User: What chemical problem does a binder face on the CS domain-containing protein from Trichuris?

Model: The site is a sheet of strands and its neighbouring loops, where greasy and aromatic side chains lie among charged ones, many of them acidic. A binder must cover the nonpolar patches without leaving nearby charges unpartnered. All structures and binding effects here are computed estimates that would need experimental confirmation.

User: The target sequence is: MSSVANNFSFPVCTTPWGFWWQTVGEVNIEIDIPKPVKASQIAAKILPGKIAFSVDGEVLLEGELFAPVHAEESVWTLEKGTMLRIMLSKASNSRSKGWSSLFADGSYAPDALTYDKMEKSLVLERFQVDNPAMDFSDAELSGNYHDGGPDLPS

The starting design, a helical minibinder of 73 residues, is: SELKEIIEDLERRFDKLLKRGDFTPEEREKIKFYKKSFEYVKKSGMDDENKMRHLQSIKLKLIRLVKKHLRRQ

The two are predicted to dock like this:
């Protein structure tokens, strides 16, 4: 069948500048840049508790993060000059609930339904990590994962 | 299409990375794991929006791995 994976919503938080979403180990941010720029025009600061991105001195996104990240394992790319993608590596691989907002002050919080979907997706991801393929932190992409997992169809 | 472009980009990146001899065994195993994940997503019945997000995540994970590798040199 066009499989359960076709019907699986990928829960994102929509923002005025783009989207963010999360996995157990990462926070992903997409920022839309209306007029194409070069990567050399991007000033990027990733600190354990803060990010700041600007283009030619104008702020694209800046704030204190909801929780700490590993700055040295966080990366960004610029696609076609118009899409800034940032992947922040969460410093805690805790089994606690996910980020309820992008920033510590509550900015860019998903609505309650979206947050509930995010938490359910994180629960599923954690269960998939607990299955036999211990080396696959991204279990939905492993050869052992088939949208329901071996023990928990989802 | 955008989906075709990212698939072709990832195929080129994996081809390059798997030919390099300077990765540690641990790094090489991660690259192979990401390659398997990439192949799974390509063959899946996922809709294009979900495919794009998974493929973009794989691309960023590869960039992160290369960045970490280069910092060791």
């Amino acid at each position: 069948m066009s499989s359960v994976a076709n019907n699986f919503s990928f829960p994102v938080c929509t923002t005025p500048w783009g989207f963010w979403w999360q996995t157990v180990g990462e926070v992903n941010i997409e920022i839309d840049i209306p007029k194409p720029v070069k990567a050399s025009q991007i000033a990027a600061k990733i600190l354990p508790g803060k990010i700041a991105f600007s283009v030619d001195g104008e702020v694209l996104l800046e704030g204190e993060l909801f929780a700490p990240v590993h700055a040295e394992e966080s990366v960004w790319t610029l696609e076609k000059g118009t899409m800034l993608r940032i992947m922040l590596s969460k410093a805690s691989n805790s089994r606690s609930k996910g980020w309820s907002s992008l920033f510590a002050d509550g900015s860019y919080a998903p609505d309650a339904l979206t947050y509930d979907k995010m938490e359910k997706s994180l629960v599923l991801e954690r269960f998939q990590v607990d299955n036999p393929a211990m080396d696959f932190s991204d279990a939905e992409l492993s050869g052992n994962y088939h949208d329901g997992g071996p023990d928990l169809p989802s | 299409s955008e989906l075709k472009e990212i698939i072709e980009d990832l195929e080129r990146r994996f081809d390059k990375l798997l030919k390099r001899g300077d990765f540690t065994p641990e790094e090489r195993e991660k690259i192979k794991f990401y390659k398997k994940s990439f192949e799974y997503v390509k063959k899946s019945g996922m809709d294009d929006e979900n495919k794009m997000r998974h493929l973009q995540s794989i691309k960023l994970k590869l960039i992160r791995l290369v960045k970490k590798h280069l910092r060791r040199q």

How do they meet?

Model: Mostly through the binder's third helix, whose L60 rests on the target's V75, T77, R85 and M87, while its basic residues reach target glutamates. This design is the first reference, and each mutant is built on and compared with the best so far.

User: If we change the binder's R to E at position 64 and R to Q at position 71, should we expect improvement?

Model: No, expect a large decline. In the reference, R64 forms a salt bridge with the target's E26, hydrogen-bonds to S89 and lies against E73 and V75, while R71 touches E72. The mutant has no reliable pose. An acid among glutamates plausibly repels them, though the edits are not separated here.

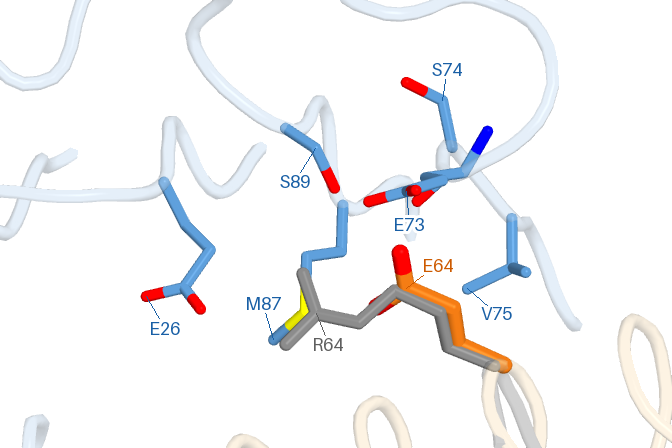
R to E at position 64, overlaid on the earlier pose near E26, E73 and S89, with the old side chain gray, the new one orange and target residues blue. Only one of the repeated predictions is pictured each time, with dashes for its possible hydrogen bonds; only those that persist from model to model count as bonds in the text.

User: With F to I at position 33 and K to N at position 68, is binding tighter or looser?

Model: Neither; it is predicted to bind about as well. Position 33, in the second helix, has no lasting target contact either way. N68 gives up lysine's salt bridge to the target's E73, so that bridge looks dispensable, although the binder also shifts and finds other contacts.

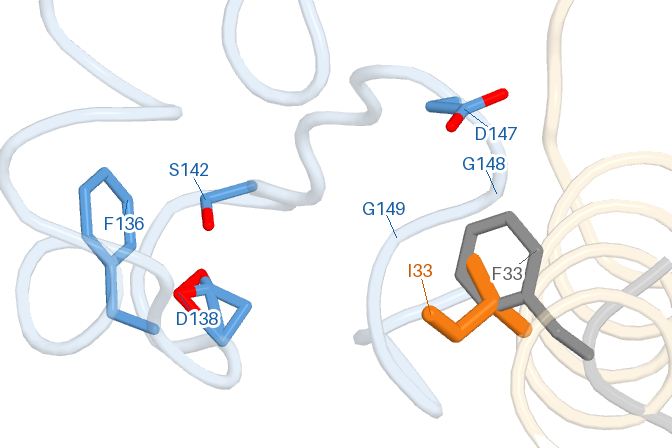
F to I at position 33, with the target's F136, D138 and S142.

User: What is the verdict on Q to Y at position 56?

Model: A large predicted help, and this mutant becomes the reference. The third helix's Q56 hydrogen-bonds to the target's R85. Tyrosine loses that bond but lies against E79, M83 and R85, and the pose adjusts so that the binder's E2 meets K80. The ring probably gains by covering methionine and the nonpolar stems of the charged residues.

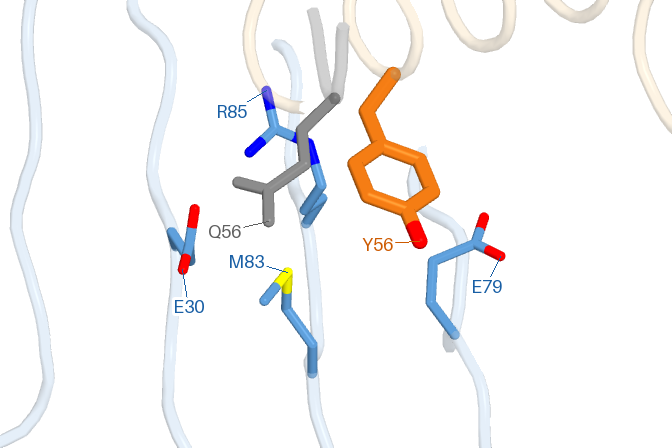
Q to Y at position 56, with the target's E79, M83 and R85.

User: Are F to Y at position 33 and M to F at position 46 likely to strengthen binding?

Model: No, the prediction is neutral. Y33 reaches the target's L152, and loop residue 46 trades contact with F8 for N6. These peripheral contacts seem to add little overall.

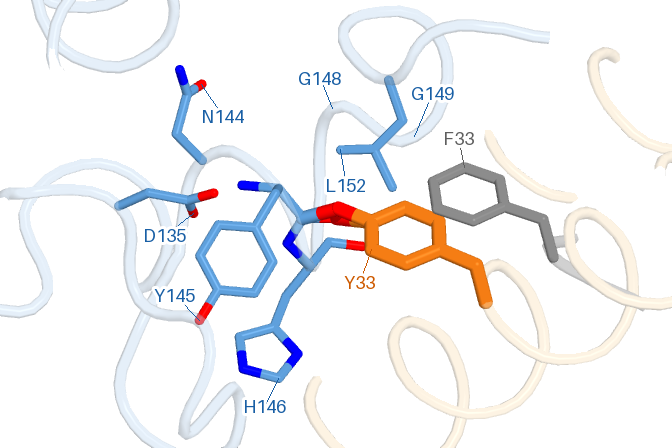
F to Y at position 33, with the target's Y145, H146 and L152.

User: Should we expect improvement from K to F at position 59 and R to I at position 71?

Model: No, expect no meaningful change. F59 exchanges a salt bridge with the target's E79 for packing on T77, and I71 loses arginine's backbone hydrogen bond to E72. The shifted binder gains a bridge from its R53 to E30 but brings its E2 near the like-charged E79, so gains and losses may cancel.

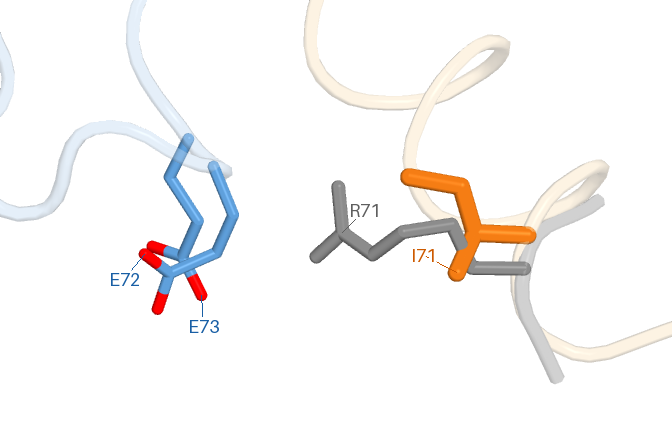
R to I at position 71, with the target's E72 and E73.

User: Does R to Y at position 64 tighten or loosen binding?

Model: It is predicted to loosen it greatly. No dependable pose remains, and this single edit isolates R64. Tyrosine cannot replace the salt bridge to the target's E26, which suggests that this spot needs a long, positive side chain.

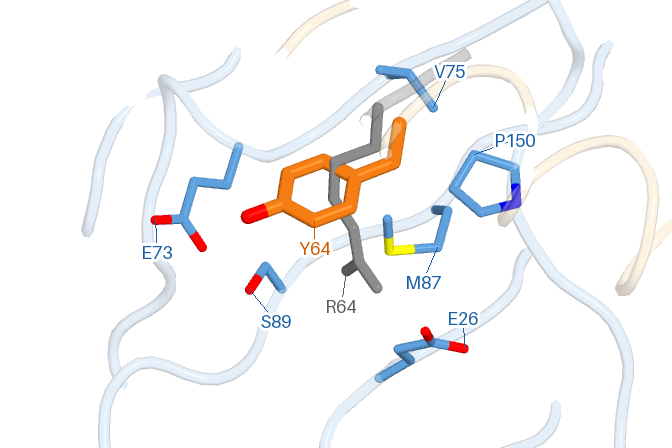
R to Y at position 64, with the target's E26, E73, V75 and S89.

User: Is L to M at position 60 a help or a hindrance?

Model: Neither, by the prediction. Methionine keeps leucine's contacts with the target's V75, W76, T77, R85 and M87 and adds I86. This central patch apparently accepts another nonpolar chain of similar size.

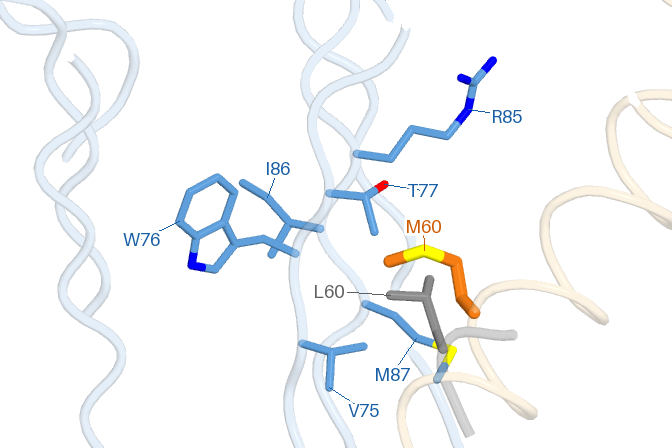
L to M at position 60, with the target's V75, T77, I86 and M87.

User: Are M to Y at position 46 and K to N at position 68 likely to strengthen binding?

Model: No, they are predicted to be neutral. Y46 sits against the target's F8 as methionine does, and N68 only grazes E72 and E73. Losing that salt bridge again appears tolerable.

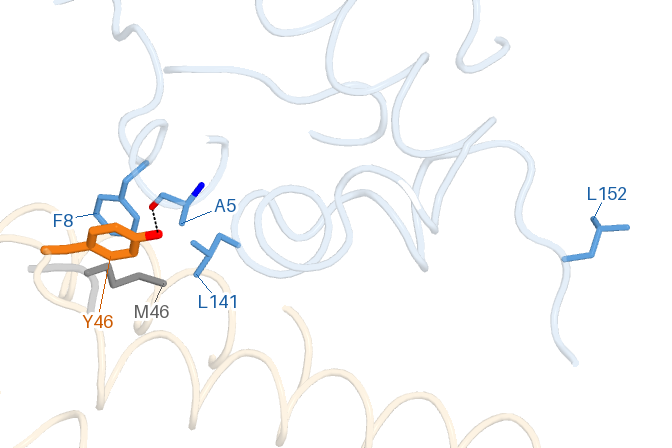
M to Y at position 46, with the target's A5 and F8.

User: If we introduce S to W at position 37, should the binder improve?

Model: No, expect little change. In the reference, this second-helix serine has no persistent contact. Tryptophan reaches the target's A133, and the binder's K61 gains a bridge to E26 while its E2 leaves K80, with no evident net benefit.

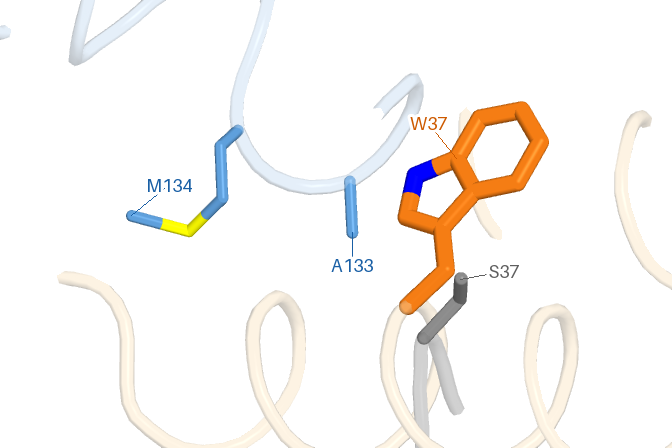
S to W at position 37, with the target's A133 and M134.

User: Is binding tighter or looser with R to M at position 71?

Model: Predicted binding is about the same. Methionine still touches the target's E72 but loses the hydrogen bond to its backbone, so that bond near the helix end seems to matter little.

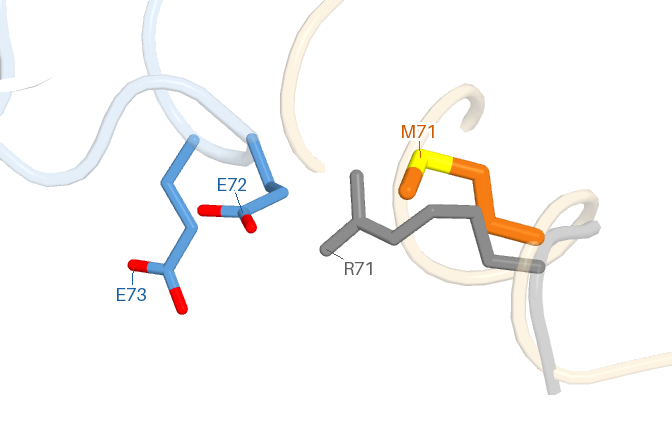
R to M at position 71, with the target's E72 and E73.

User: What is the verdict on N to W at position 50 with R to Y at position 64?

Model: A large predicted hindrance. N50 only brushes the target's F10 in the reference, and the mutant has no credible pose. Y64 is damaging enough alone, so all we learn about W50 is that it does not rescue it.

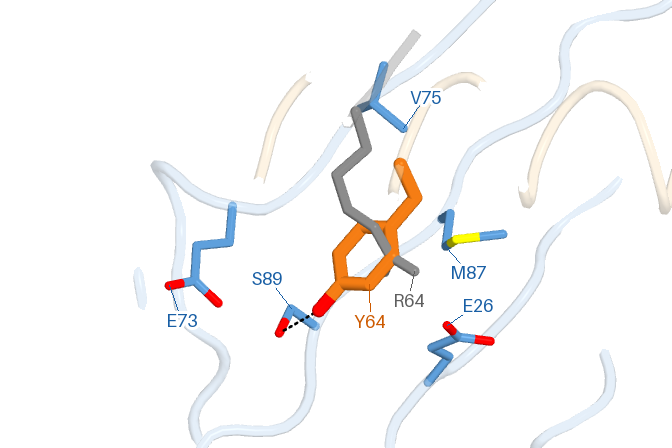
R to Y at position 64, with the target's E26, V75 and M87.

User: Are S to K at position 57 and K to N at position 61 likely to strengthen binding?

Model: No, they are predicted to weaken it greatly. S57 hardly reaches the target, whereas K57 lies on its W21 and pairs with E26. N61 keeps lysine's contact with M87, but the binder's L60 slips off R85 and its E2 off K80. These contacts do not readily explain so large a drop, and either edit could be responsible.

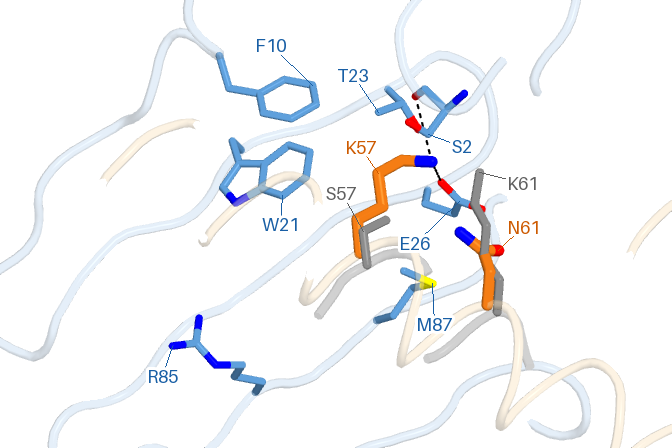
S to K at position 57 and K to N at position 61, with the target's W21, E26 and M87.

User: Should we expect improvement from R to D at position 53 and S to W at position 57?

Model: No, expect a steep decline. R53 lies against the target's F19 and W21 in the reference, and the mutant finds no convincing pose. A short acid would cover those rings poorly, and tryptophan may be too bulky at 57, but the effects cannot be separated.

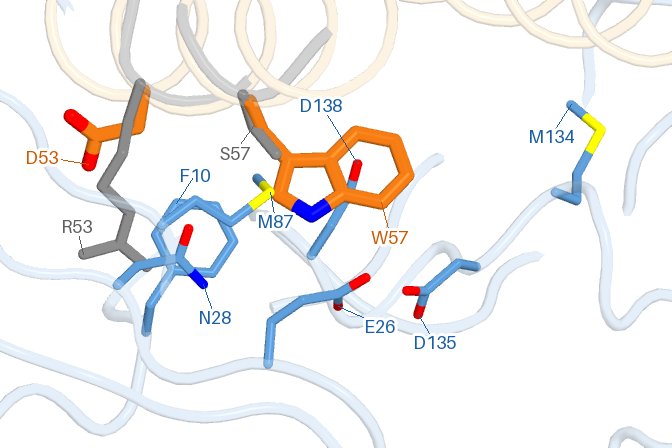
R to D at position 53 and S to W at position 57, overlaid on the earlier pose near the target's F10, E26, N28 and M87.

User: Do S to W at position 37 and R to D at position 64 tighten or loosen binding?

Model: The model has it far looser. No reliable pose survives. Since W37 alone is neutral, the likely cause is aspartate, which removes R64's interactions and puts negative charge beside the target's E26 and E73.

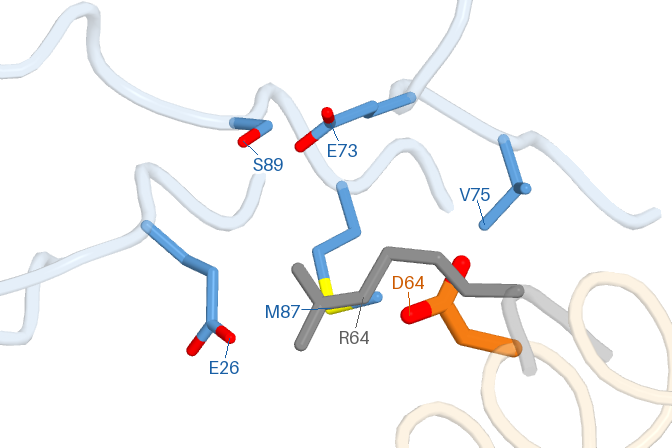
R to D at position 64, with the target's E26, E73 and S89.

User: Do Y to F at position 40 and R to S at position 53 help or hinder?

Model: They are a major hindrance in the prediction. Second-helix residue 40 moves from the target's L152 to L141. S53 makes a backbone hydrogen bond to R85 but loses the packing on F19 and W21. Uncovering those rings may be costly, though neither edit is tested alone.

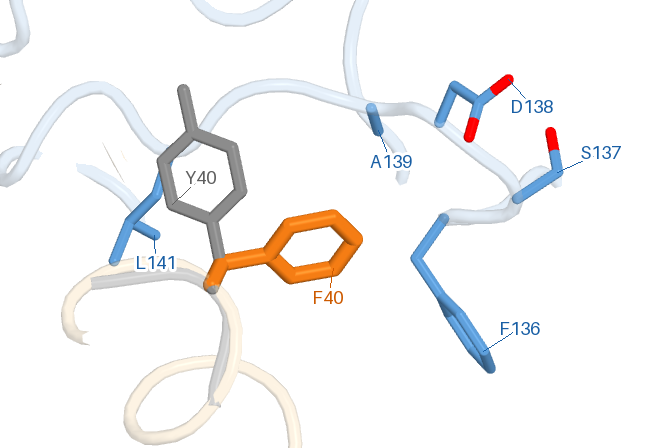
Y to F at position 40, with the old binder overlaid on the new pose near the target's A139 and L141.

User: Is Y to K at position 56 likely to strengthen binding?

Model: No, a large weakening is predicted. The ring's packing on the target's E79, M83 and R85 goes, and no trustworthy pose remains. Lysine might pair with E79, but it lacks a flat face and would probably repel R85.

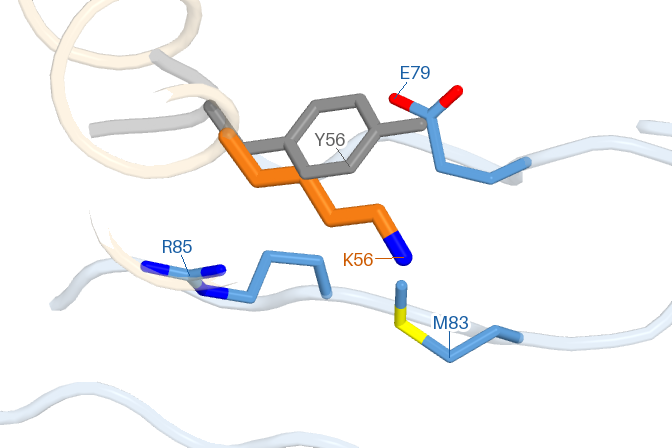
Y to K at position 56, with the target's E79, M83 and R85.

User: If we introduce Y to W at position 40 and L to V at position 60, should the binder improve?

Model: No, expect a large decline. Y40 touches the target's L152 and L60 covers the central patch in the reference, but the mutant cannot be placed reliably. Valine may fall short where leucine and methionine reach, or W40 may crowd the target.

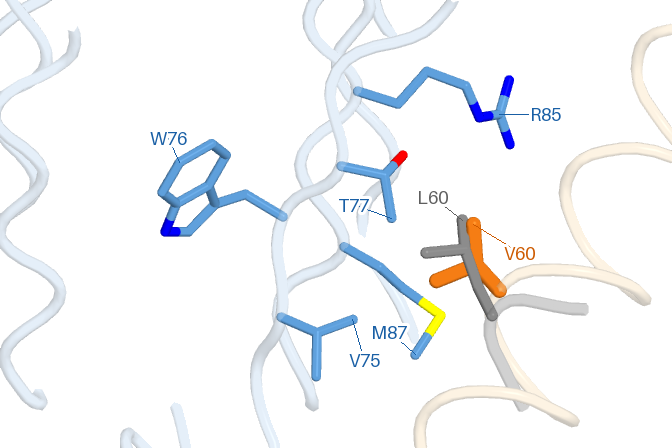
L to V at position 60, with the target's V75, T77 and M87.

User: Is binding tighter or looser with F to L at position 33 and S to Y at position 57?

Model: Much tighter, as predicted, and this mutant becomes the reference. L33, like phenylalanine, has no lasting contact. Where serine only skims the target's R85 and M87, Y57 nestles against F10, W21, T23, E26, N28 and M87 and hydrogen-bonds to T23 and E26. The binder's R53 also leaves F19 for V12 and a bridge to E30. Tyrosine's ring and hydroxyl seem to suit this mixed hollow, making it the likelier contributor, though it is not isolated.

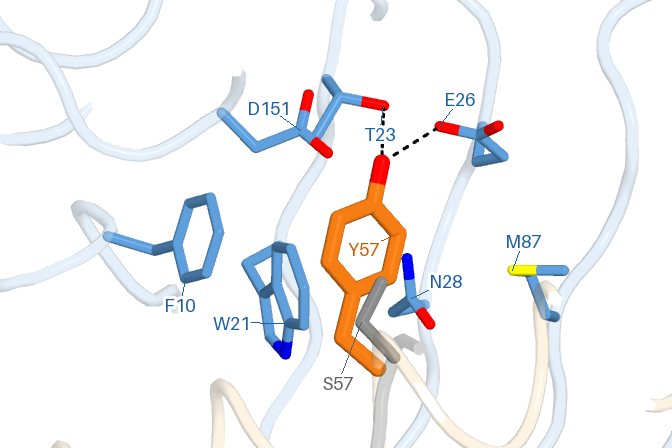
S to Y at position 57, with the target's F10, W21, T23, E26, N28 and M87.

User: What is the verdict on K to N at position 61 with I to Y at position 63?

Model: A large predicted hindrance. N61 still touches the target's M87, and Y63 adds T77 to isoleucine's contact with V75, but the pose shifts and the binder's Y56 loses M83. That loss may matter. N61 is also shared with an earlier poor mutant, which makes it a suspect without proving it.

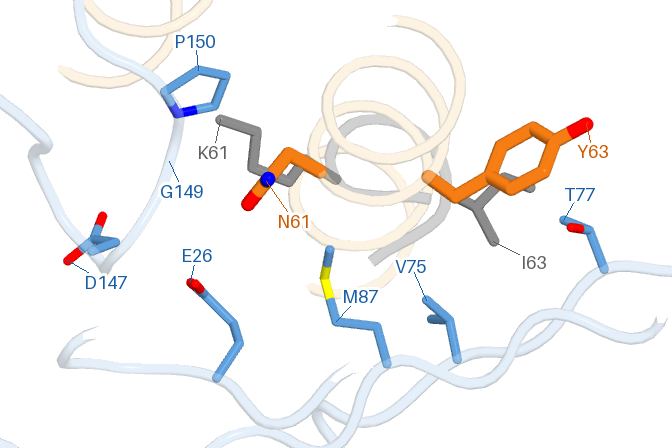
K to N at position 61 and I to Y at position 63, with the target's V75, T77 and M87.

User: Which design is best overall?

Model: The one carrying Q to Y at position 56, F to L at position 33 and S to Y at position 57. It is predicted to bind far better than the start, with a confidently modelled interface.

Its sequence is: SELKEIIEDLERRFDKLLKRGDFTPEEREKIKLYKKSFEYVKKSGMDDENKMRHLYYIKLKLIRLVKKHLRRQ

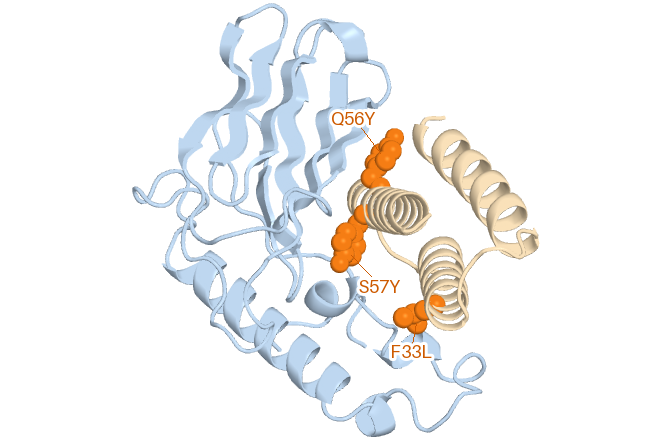
The final complex, with the target pale blue, the binder pale orange and side chains that differ from the start as orange spheres.

User: What does this target want from a binder?

Model: The predictions favor an interface carried by the binder's third helix. They favor tyrosine at 56, over the target's E79 and M83, and arginine at 64, paired with E26 and bonded to S89; single edits support both. Leucine or methionine suits position 60, over V75, T77 and M87. Paired edits also point to tyrosine at 57, between W21, T23 and E26, and to keeping R53 against W21.

They disfavor acids or tyrosine at 64 and lysine at 56. Short side chains at 53, valine at 60, asparagine at 61, tyrosine at 63, lysine or tryptophan at 57 and replacements of Y40 all warrant caution, though each appears only alongside another edit. Positions 33, 37, 46, 59, 68 and 71 look more tolerant, and an added contact or salt bridge does not by itself mean better predicted binding.